Researcher: This site on an anti-sigma regulatory factor from Amycolatopsis mixes hydrophobic patches with acidic and basic side chains. How does an 84-residue minibinder cover the former while accommodating the latter?

The target is: MRSAFEELVPALAGEVALLRRKLRGWLDALPLDPNSKDDITIATYEAMANTAVHAYPGRQGWVRLYADWAGDAISVTVTDTGDGIPATRSRADKPPSGGRGLSLIDEVTDQMTVETGAHGTRVAMVWRPAALRQNTAS

The starting binder, our first baseline, is: DLYQRFLRDFFKEEMKDLREILERSRRRDRDGDDRRDRRRRRRRDLIKERLENLDKAEKLFEKLMKTDDPDEVEKALEKALDLL

The predicted pose of the binder on its target:
């Protein structure tokens, strides 16, 4: 079963809320336990919040969400593509200490990578839930 | 100022979602079968901490809306962003 989901929306509270609902619908079609669905939902919304805080002071910005199920893993990437982030923002090699929302993301993901710079921020998250390993019938 | 309203509205939606997730987590635990999973309790504690910080930030945003002094506005915004 192939499954991928991608959306690009304005960084507005209503648009992000609709995007989160669409993501939840996509997750509901997967063989996931409720706790995994909640963890993915929490982490993705926190990543979108972190992007909204840093990406576009004083102007309208964008949030891109990409979600992919392949094998025993779910990957979610949240990206802003604008150049509105100040050049003095933290480098990717320091993101685990940036913002309190990142601590929650790290706690509920199996793997998190953050890249941020003058051209945008990308938060990449991976989960390998037991339910997906059982589904591969090894 | 548009930025300030965007942040306030964004985090109101986040608080709503986190409260719903926390309530679902409590319902699952009342069955008692998942008490062995200390990770789920840690998650709930982190969600509660996030909600507390968001509530503090929301109060700072309301102060921003009432303050005319540019230095006070910048200080309150900086504090709110530190909580987020």
């Amino acid at each position: 079963m192939r499954s991928a989901f991608e959306e690009l929306v304005p960084a507005l509270a209503g648009e992000v809320a609709l995007l989160r609902r669409k993501l939840r619908g996509w997750l509901d079609a997967l063989p996931l336990d409720p706790n995994s669905k909640d963890d993915i939902t929490i982490a993705t919304y926190e990543a979108m919040a972190n992007t909204a805080v840093h990406a576009y002071p004083g102007r309208q910005g964008w949030v891109r969400l990409y979600a992919d199920w392949a094998g025993d893993a779910i990957s979610v990437t949240v990206t802003d593509t604008g150049d509105g982030i100040p050049a003095t923002r933290s480098r990717a090699d320091k993101p685990p200490s940036g913002g309190r929302g990142l601590s929650l993301i790290d706690e509920v993901t199996d793997q998190m990578t953050v890249e941020t710079g003058a051209h945008g921020t990308r938060v990449a998250m991976v989960w390998r839930p037991a339910a997906l390993r059982q589904n591969t019938a090894s | 100022d548009l930025y300030q309203r965007f942040l306030r509205d964004f985090f109101k939606e986040e608080m709503k979602d986190l409260r719903e997730i926390l309530e679902r987590s409590r319902r699952r635990d009342r069955d008692g079968d998942d008490r062995r999973d200390r990770r789920r309790r840690r998650r709930r504690d982190l969600i509660k901490e996030r909600l507390e910080n968001l509530d503090k930030a929301e109060k700072l945003f309301e102060k921003l809306m009432k303050t005319d002094d540019p230095d006070e506005v910048e200080k309150a915004l900086e504090k709110a962003l530190d909580l987020l």

Modeller: Binder helix 1 runs from target V53 past Y45 and I42 to D38, while helix 2 meets target L104, E107 and V108. Every structure and binding effect here is computed, not measured.

Researcher: Does the Y3L, L18R, L84Q design retain, exceed or fall short of the baseline's binding?

Modeller: It is predicted to fall far short. In the baseline, binder Y3 hydrogen-bonds to the target's V53 backbone and rests on P57 and G58, L84 meets target V53, and L18 grazes target E46. The variant cannot be placed reliably, so the responsible mutation is unclear.

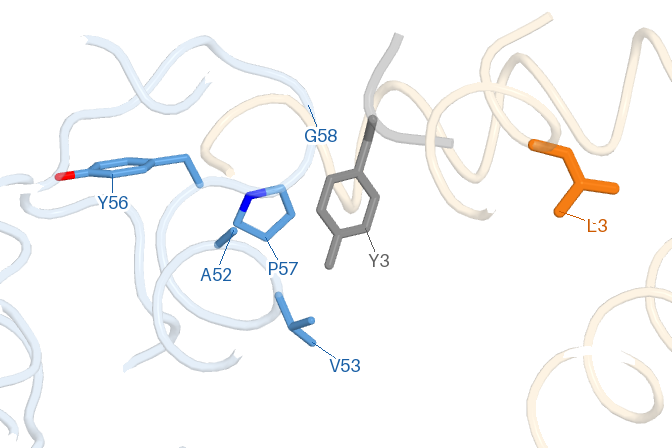
Y3L overlaid on the earlier pose near target V53, P57 and G58, with the old side chain gray, the new orange and target residues blue. Here and below, any dashes link polar atoms that lie close in one sampled model; a bond that most other predictions lack is treated as absent in the text.

Researcher: Should R24L, R40T, R43Q and L83F keep, gain or lose binding?

Modeller: They likely lose binding. Binder R24 and R43 give up salt bridges to target D38 and D39, while positions 40 and 83 stay peripheral. Poorer pairing with that acidic patch may be the cost, although binder R39 picks up target D39.

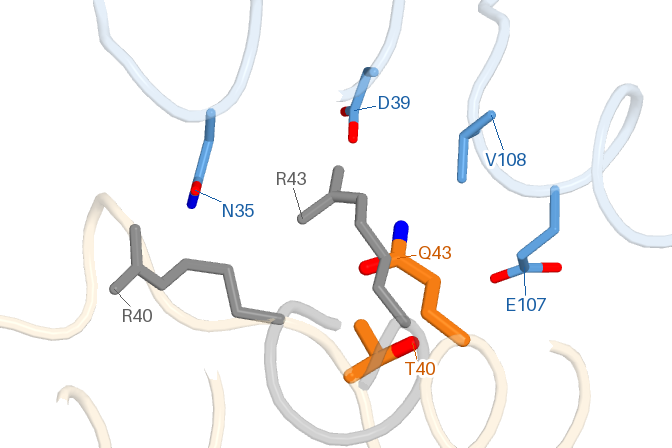
R43Q and R40T beside target N35, D39, E107 and V108.

Researcher: Does I21M disrupt association with the target?

Modeller: Yes, predicted association weakens. Binder I21 sits against target D38 and I42, whereas the methionine design has no dependable pose. A flexible, unbranched chain may fit this spot less well.

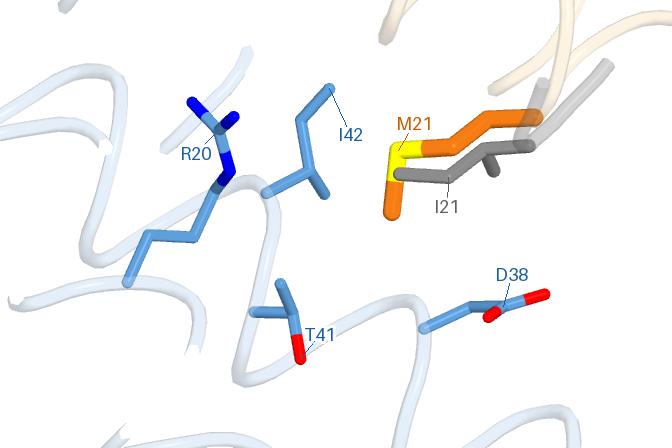
I21M beside target D38, T41 and I42.

Researcher: Do Y3F, D9E and R50K compromise recognition?

Modeller: No, modelled recognition is about the same. Binder F3 loses the hydrogen bond but lies against target Y56 and P57, K50 preserves the salt bridge to target E46, and position 9 remains marginal. These conservative mutations are not carried forward.

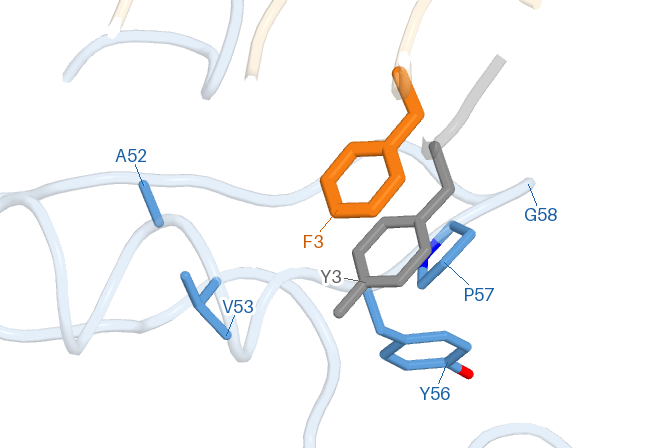
Y3F beside target V53, Y56 and P57.

Researcher: What happens to binding with D9F, E14W, R24Y and R39S?

Modeller: It likely goes down, and the pose changes. Binder W14 reaches target I42 as well as Y45, but F9, Y24 and S39 find no lasting partner. Losing the arginines' links to target D38 and the E107 backbone may contribute.

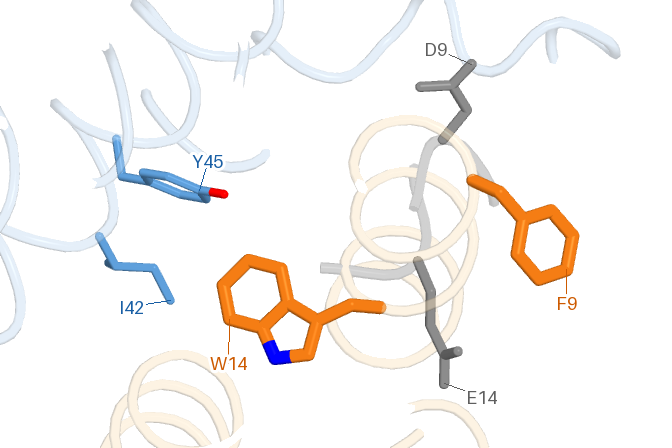
E14W and D9F with target I42 and Y45, the old binder overlaid on the new pose.

Researcher: How does the D9I, D17W, I21W, N53Q design compare with the baseline?

Modeller: Its predicted binding falls short. Binder W17 trades a salt bridge with target R20 for contact with T41 and I42, and W21 shifts from target I42 to V108. Positions 9 and 53 contribute little contact. Binder Y3 also loses its hydrogen bond, so the bulky rings may be displacing helix 1.

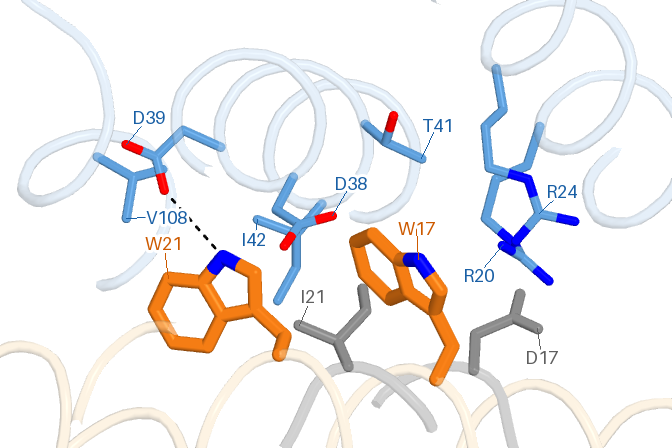
D17W and I21W among target R20, D38, T41, I42 and V108.

Researcher: Is D17Y alone expected to keep, gain or lose binding?

Modeller: It likely gains binding and becomes the baseline. Binder Y17 gives up aspartate's salt bridge but still lies against target R20, adding I42 and Y45. Covering that hydrophobic surface apparently outweighs the lost charge pair.

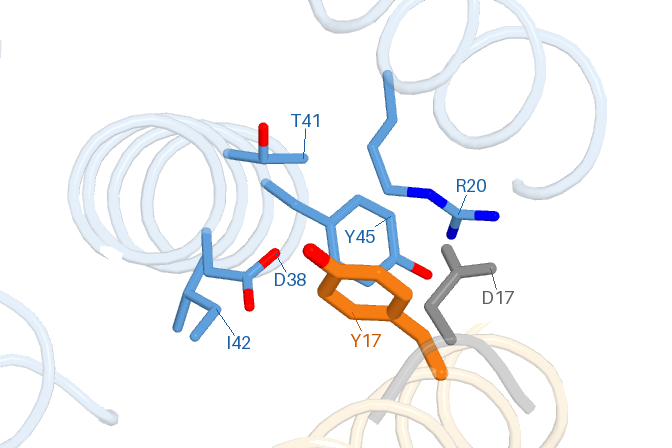
D17Y beside target R20, I42 and Y45.

Researcher: Do Y17Q, R43H and E78Q disrupt association?

Modeller: No, computed association is essentially unaffected, and the baseline stays. Binder Q17 leaves target I42 and Y45 but hydrogen-bonds to R20. Binder H43 exchanges the bridge to target D39 for a hydrogen bond to the E107 backbone, and position 78 is peripheral. New polar contacts, including binder E13 with target R20, may offset the missing ring.

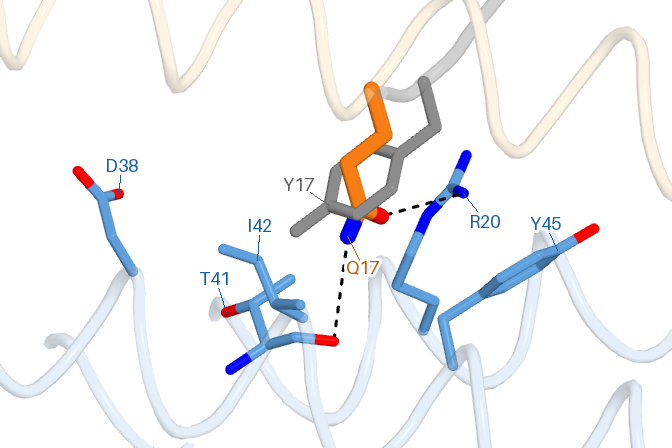
Y17Q beside target R20, I42 and Y45.

Researcher: Do R43I, R50E and L84M compromise recognition?

Modeller: No, predicted recognition improves, and all three enter the baseline. Binder I43 keeps target V108 without the D39 bridge, and M84 keeps target V53 without the backbone bonds to R100 and G101. Binder E50 touches target R100 but faces a like charge at E46, formerly a salt-bridge partner. These contacts hardly explain the gain, though new helix 1 packing on target I42 and D38 may help.

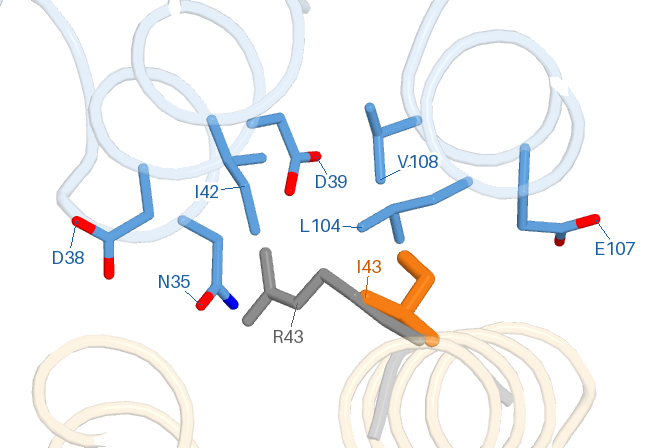
R43I beside target D39, E107 and V108.

Researcher: What happens to binding with E14Q, I21F, E49A and N53D?

Modeller: It likely goes up, making this the baseline. Binder Q14 replaces a like-charge approach to target E46 with a hydrogen bond, and F21 keeps target D38 and I42. On binder helix 2, A49 now touches target R100 and D53 forms a salt bridge with it. Better charge matching is plausible, but no mutation is isolated.

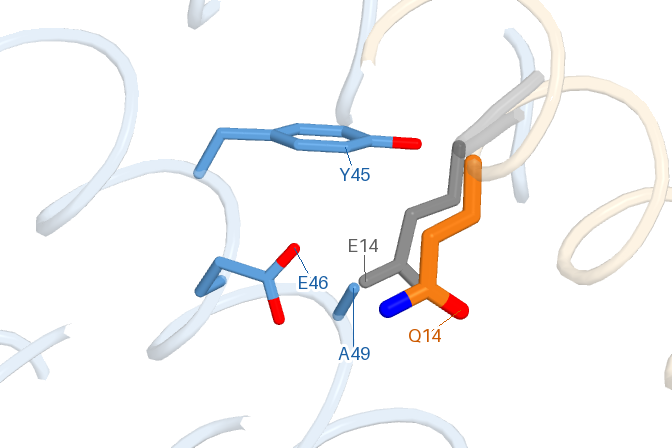
E14Q beside target Y45, E46 and A49.

Researcher: Does the E13K, D34L, L46E, L81G design match, exceed or fall short of the baseline?

Modeller: It falls far short in predicted binding, with no trustworthy pose. Binder E13 had paired with target R20, D34 had bonded to target N35, and L46 had covered target S103, L104 and E107. The new K13 and E46 could each face like charges, while glycine at the marginal position 81 might loosen helix 3.

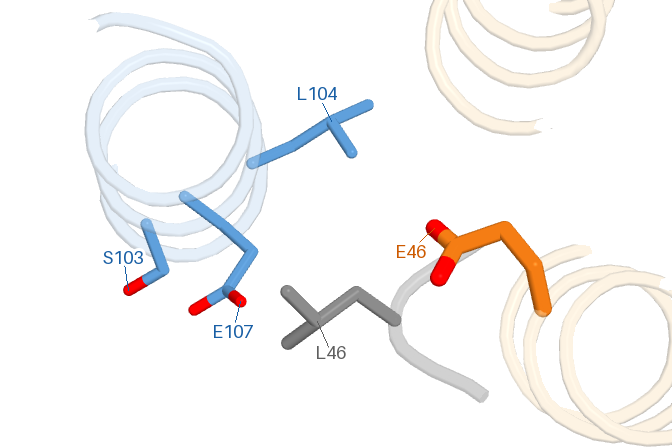
L46E overlaid on the earlier pose near target S103, L104 and E107.

Researcher: Should S25R, L46M and L64A keep, gain or lose binding?

Modeller: They likely lose binding. Binder M46 keeps leucine's partners, and position 64 stays off the interface. Binder R25 gains a bridge to target D39, but R40 loses its own, and contacts with target N35 go too. The arginines may compete, or A64 may weaken the fold.

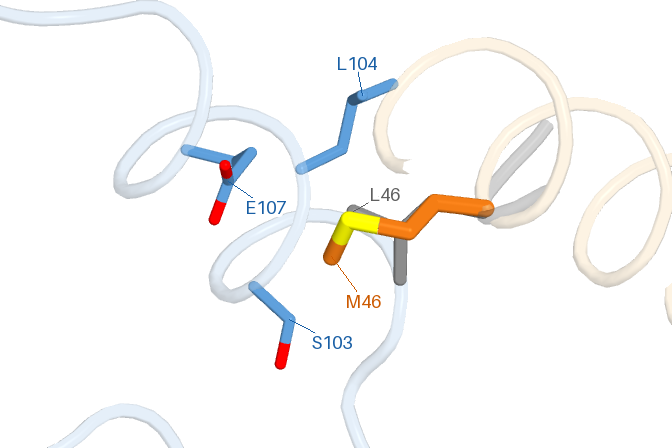
L46M beside target S103, L104 and E107.

Researcher: Do Y17R, L18P and R24Y disrupt association?

Modeller: Yes, severely in the prediction, which yields no reliable placement. Binder Y17 and L18 had covered target I42, and binder R24 had paired with target D38. Proline probably distorts helix 1, and R17 could repel target R20, but their effects cannot be separated.

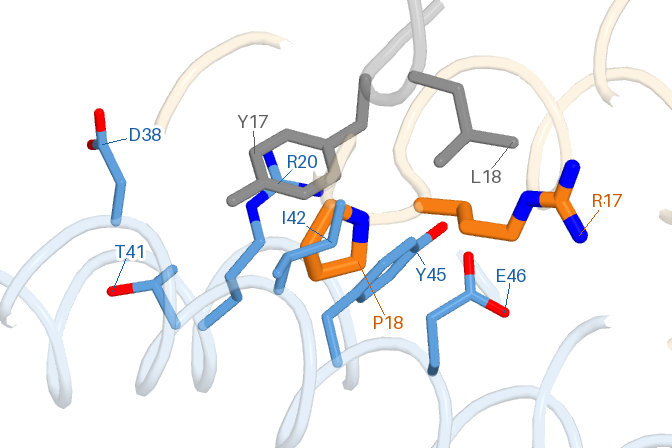
Y17R and L18P overlaid on the earlier pose near target R20, I42 and Y45.

Researcher: Do F11I, R36E and L81V compromise recognition?

Modeller: No, modelled recognition improves, and this becomes the baseline. Before and after, binder positions 11 and 36 lack stable target contacts and 81 only brushes target V53 and H54. The benefit may be indirect, since binder Y3, F6 and L7 gain contacts with target G58, A52 and V53, respectively, although Q14 loses its bond to target E46.

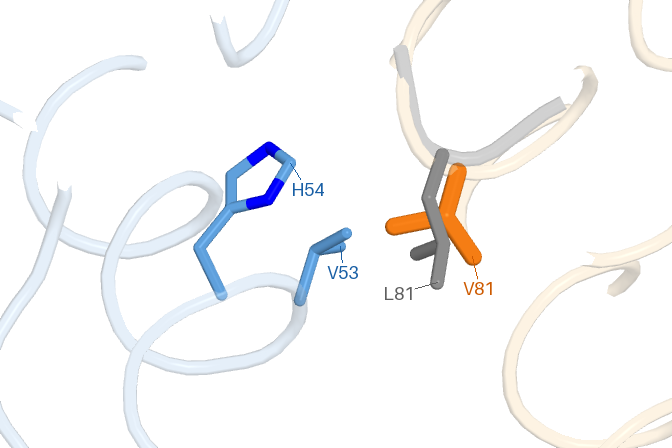
L81V beside target V53 and H54.

Researcher: What happens to binding with A49S?

Modeller: It likely stays put, and the baseline keeps alanine. Serine loses the contact with target R100, suggesting that this small touch matters little.

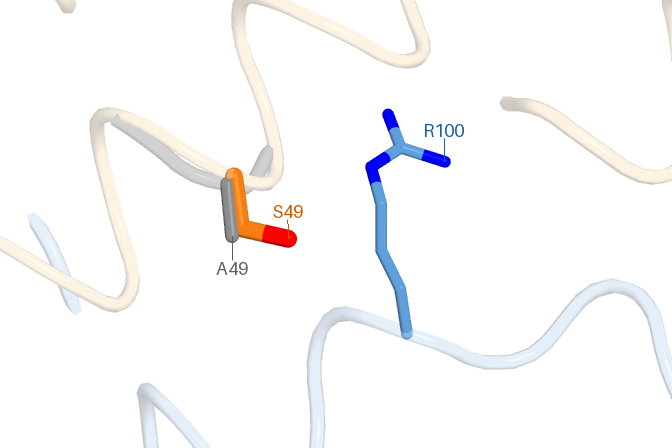
Binder A49S beside target R100.

Researcher: Does M84G retain the baseline's binding?

Modeller: It is predicted to fall short. The binder's terminal methionine rests on target V53, and glycine has no side chain to replace it. That probably loosens the interface, where binder Y3 and E13 also lose polar links.

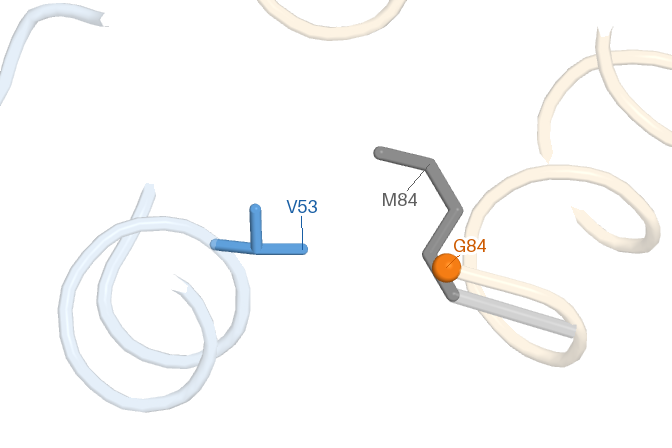
M84G beside target V53.

Researcher: Is R24K expected to keep, gain or lose binding?

Modeller: It likely keeps it, leaving the baseline unchanged. Lysine, like arginine, bridges to target D38 despite the target's own R24 nearby, so either positive side chain seems sufficient.

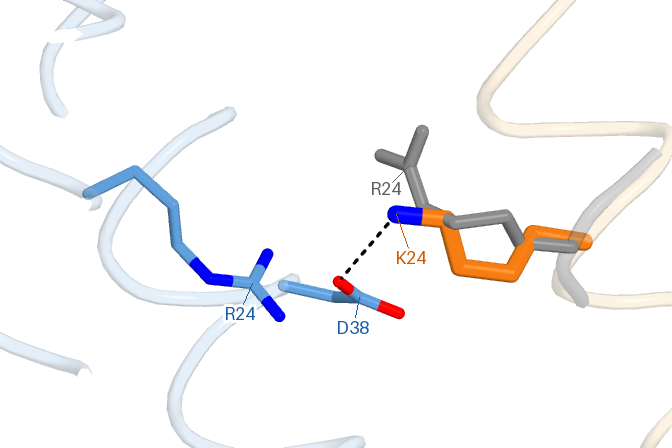
Binder R24K beside target R24 and D38.

Researcher: Which design is best overall?

Modeller: The one carrying F11I, E14Q, D17Y, I21F, R36E, R43I, E49A, R50E, N53D, L81V and L84M. Its predicted binding is far better than the starting design's, and its interface is confidently modelled.

Its sequence is: DLYQRFLRDFIKEQMKYLREFLERSRRRDRDGDDREDRRRRRIRDLIKAELEDLDKAEKLFEKLMKTDDPDEVEKALEKAVDLM

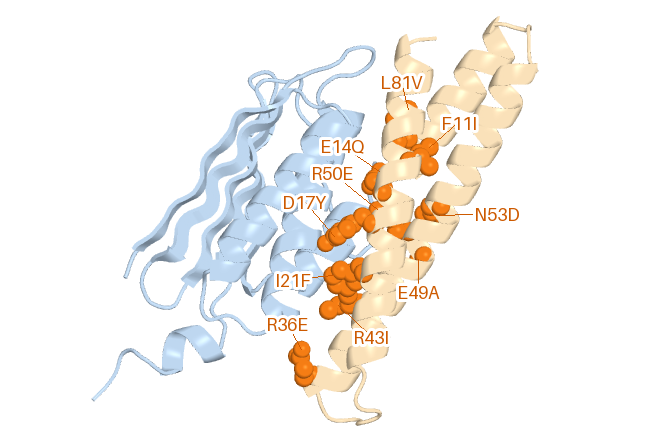
The final complex, with the target pale blue, the binder pale orange and mutated side chains as orange spheres.

Researcher: What does this target want from a binder?

Modeller: The predictions favor a hydrophobic face bordered by matched charges. On helix 1, aromatic F6 and F10 cover the patch around target L12 and A52, while Y17, L18 and F21 surround target I42. Tyrosine at 17 is the only gain shown in isolation, though glutamine is tolerated alongside other mutations. Nonpolar binder L7 and M84 cover target V53, and I43, L46 and I47 cover the surface around target L104 and V108.

At the edges, they favor positive binder residues at 24, 28, 39, 40 and 42 opposite target D38, D39 and E107, acids at 13 and 53 opposite target R20 and R100, and neutral Q14 near target E46. Much of that rests on contacts and grouped mutations, and binder E50 shows that a like charge can be tolerated. They disfavor methionine at 21 and glycine at 84 and, less certainly, proline in helix 1, tryptophans along its middle, an acid at 46 and loss of the positive charge at 24.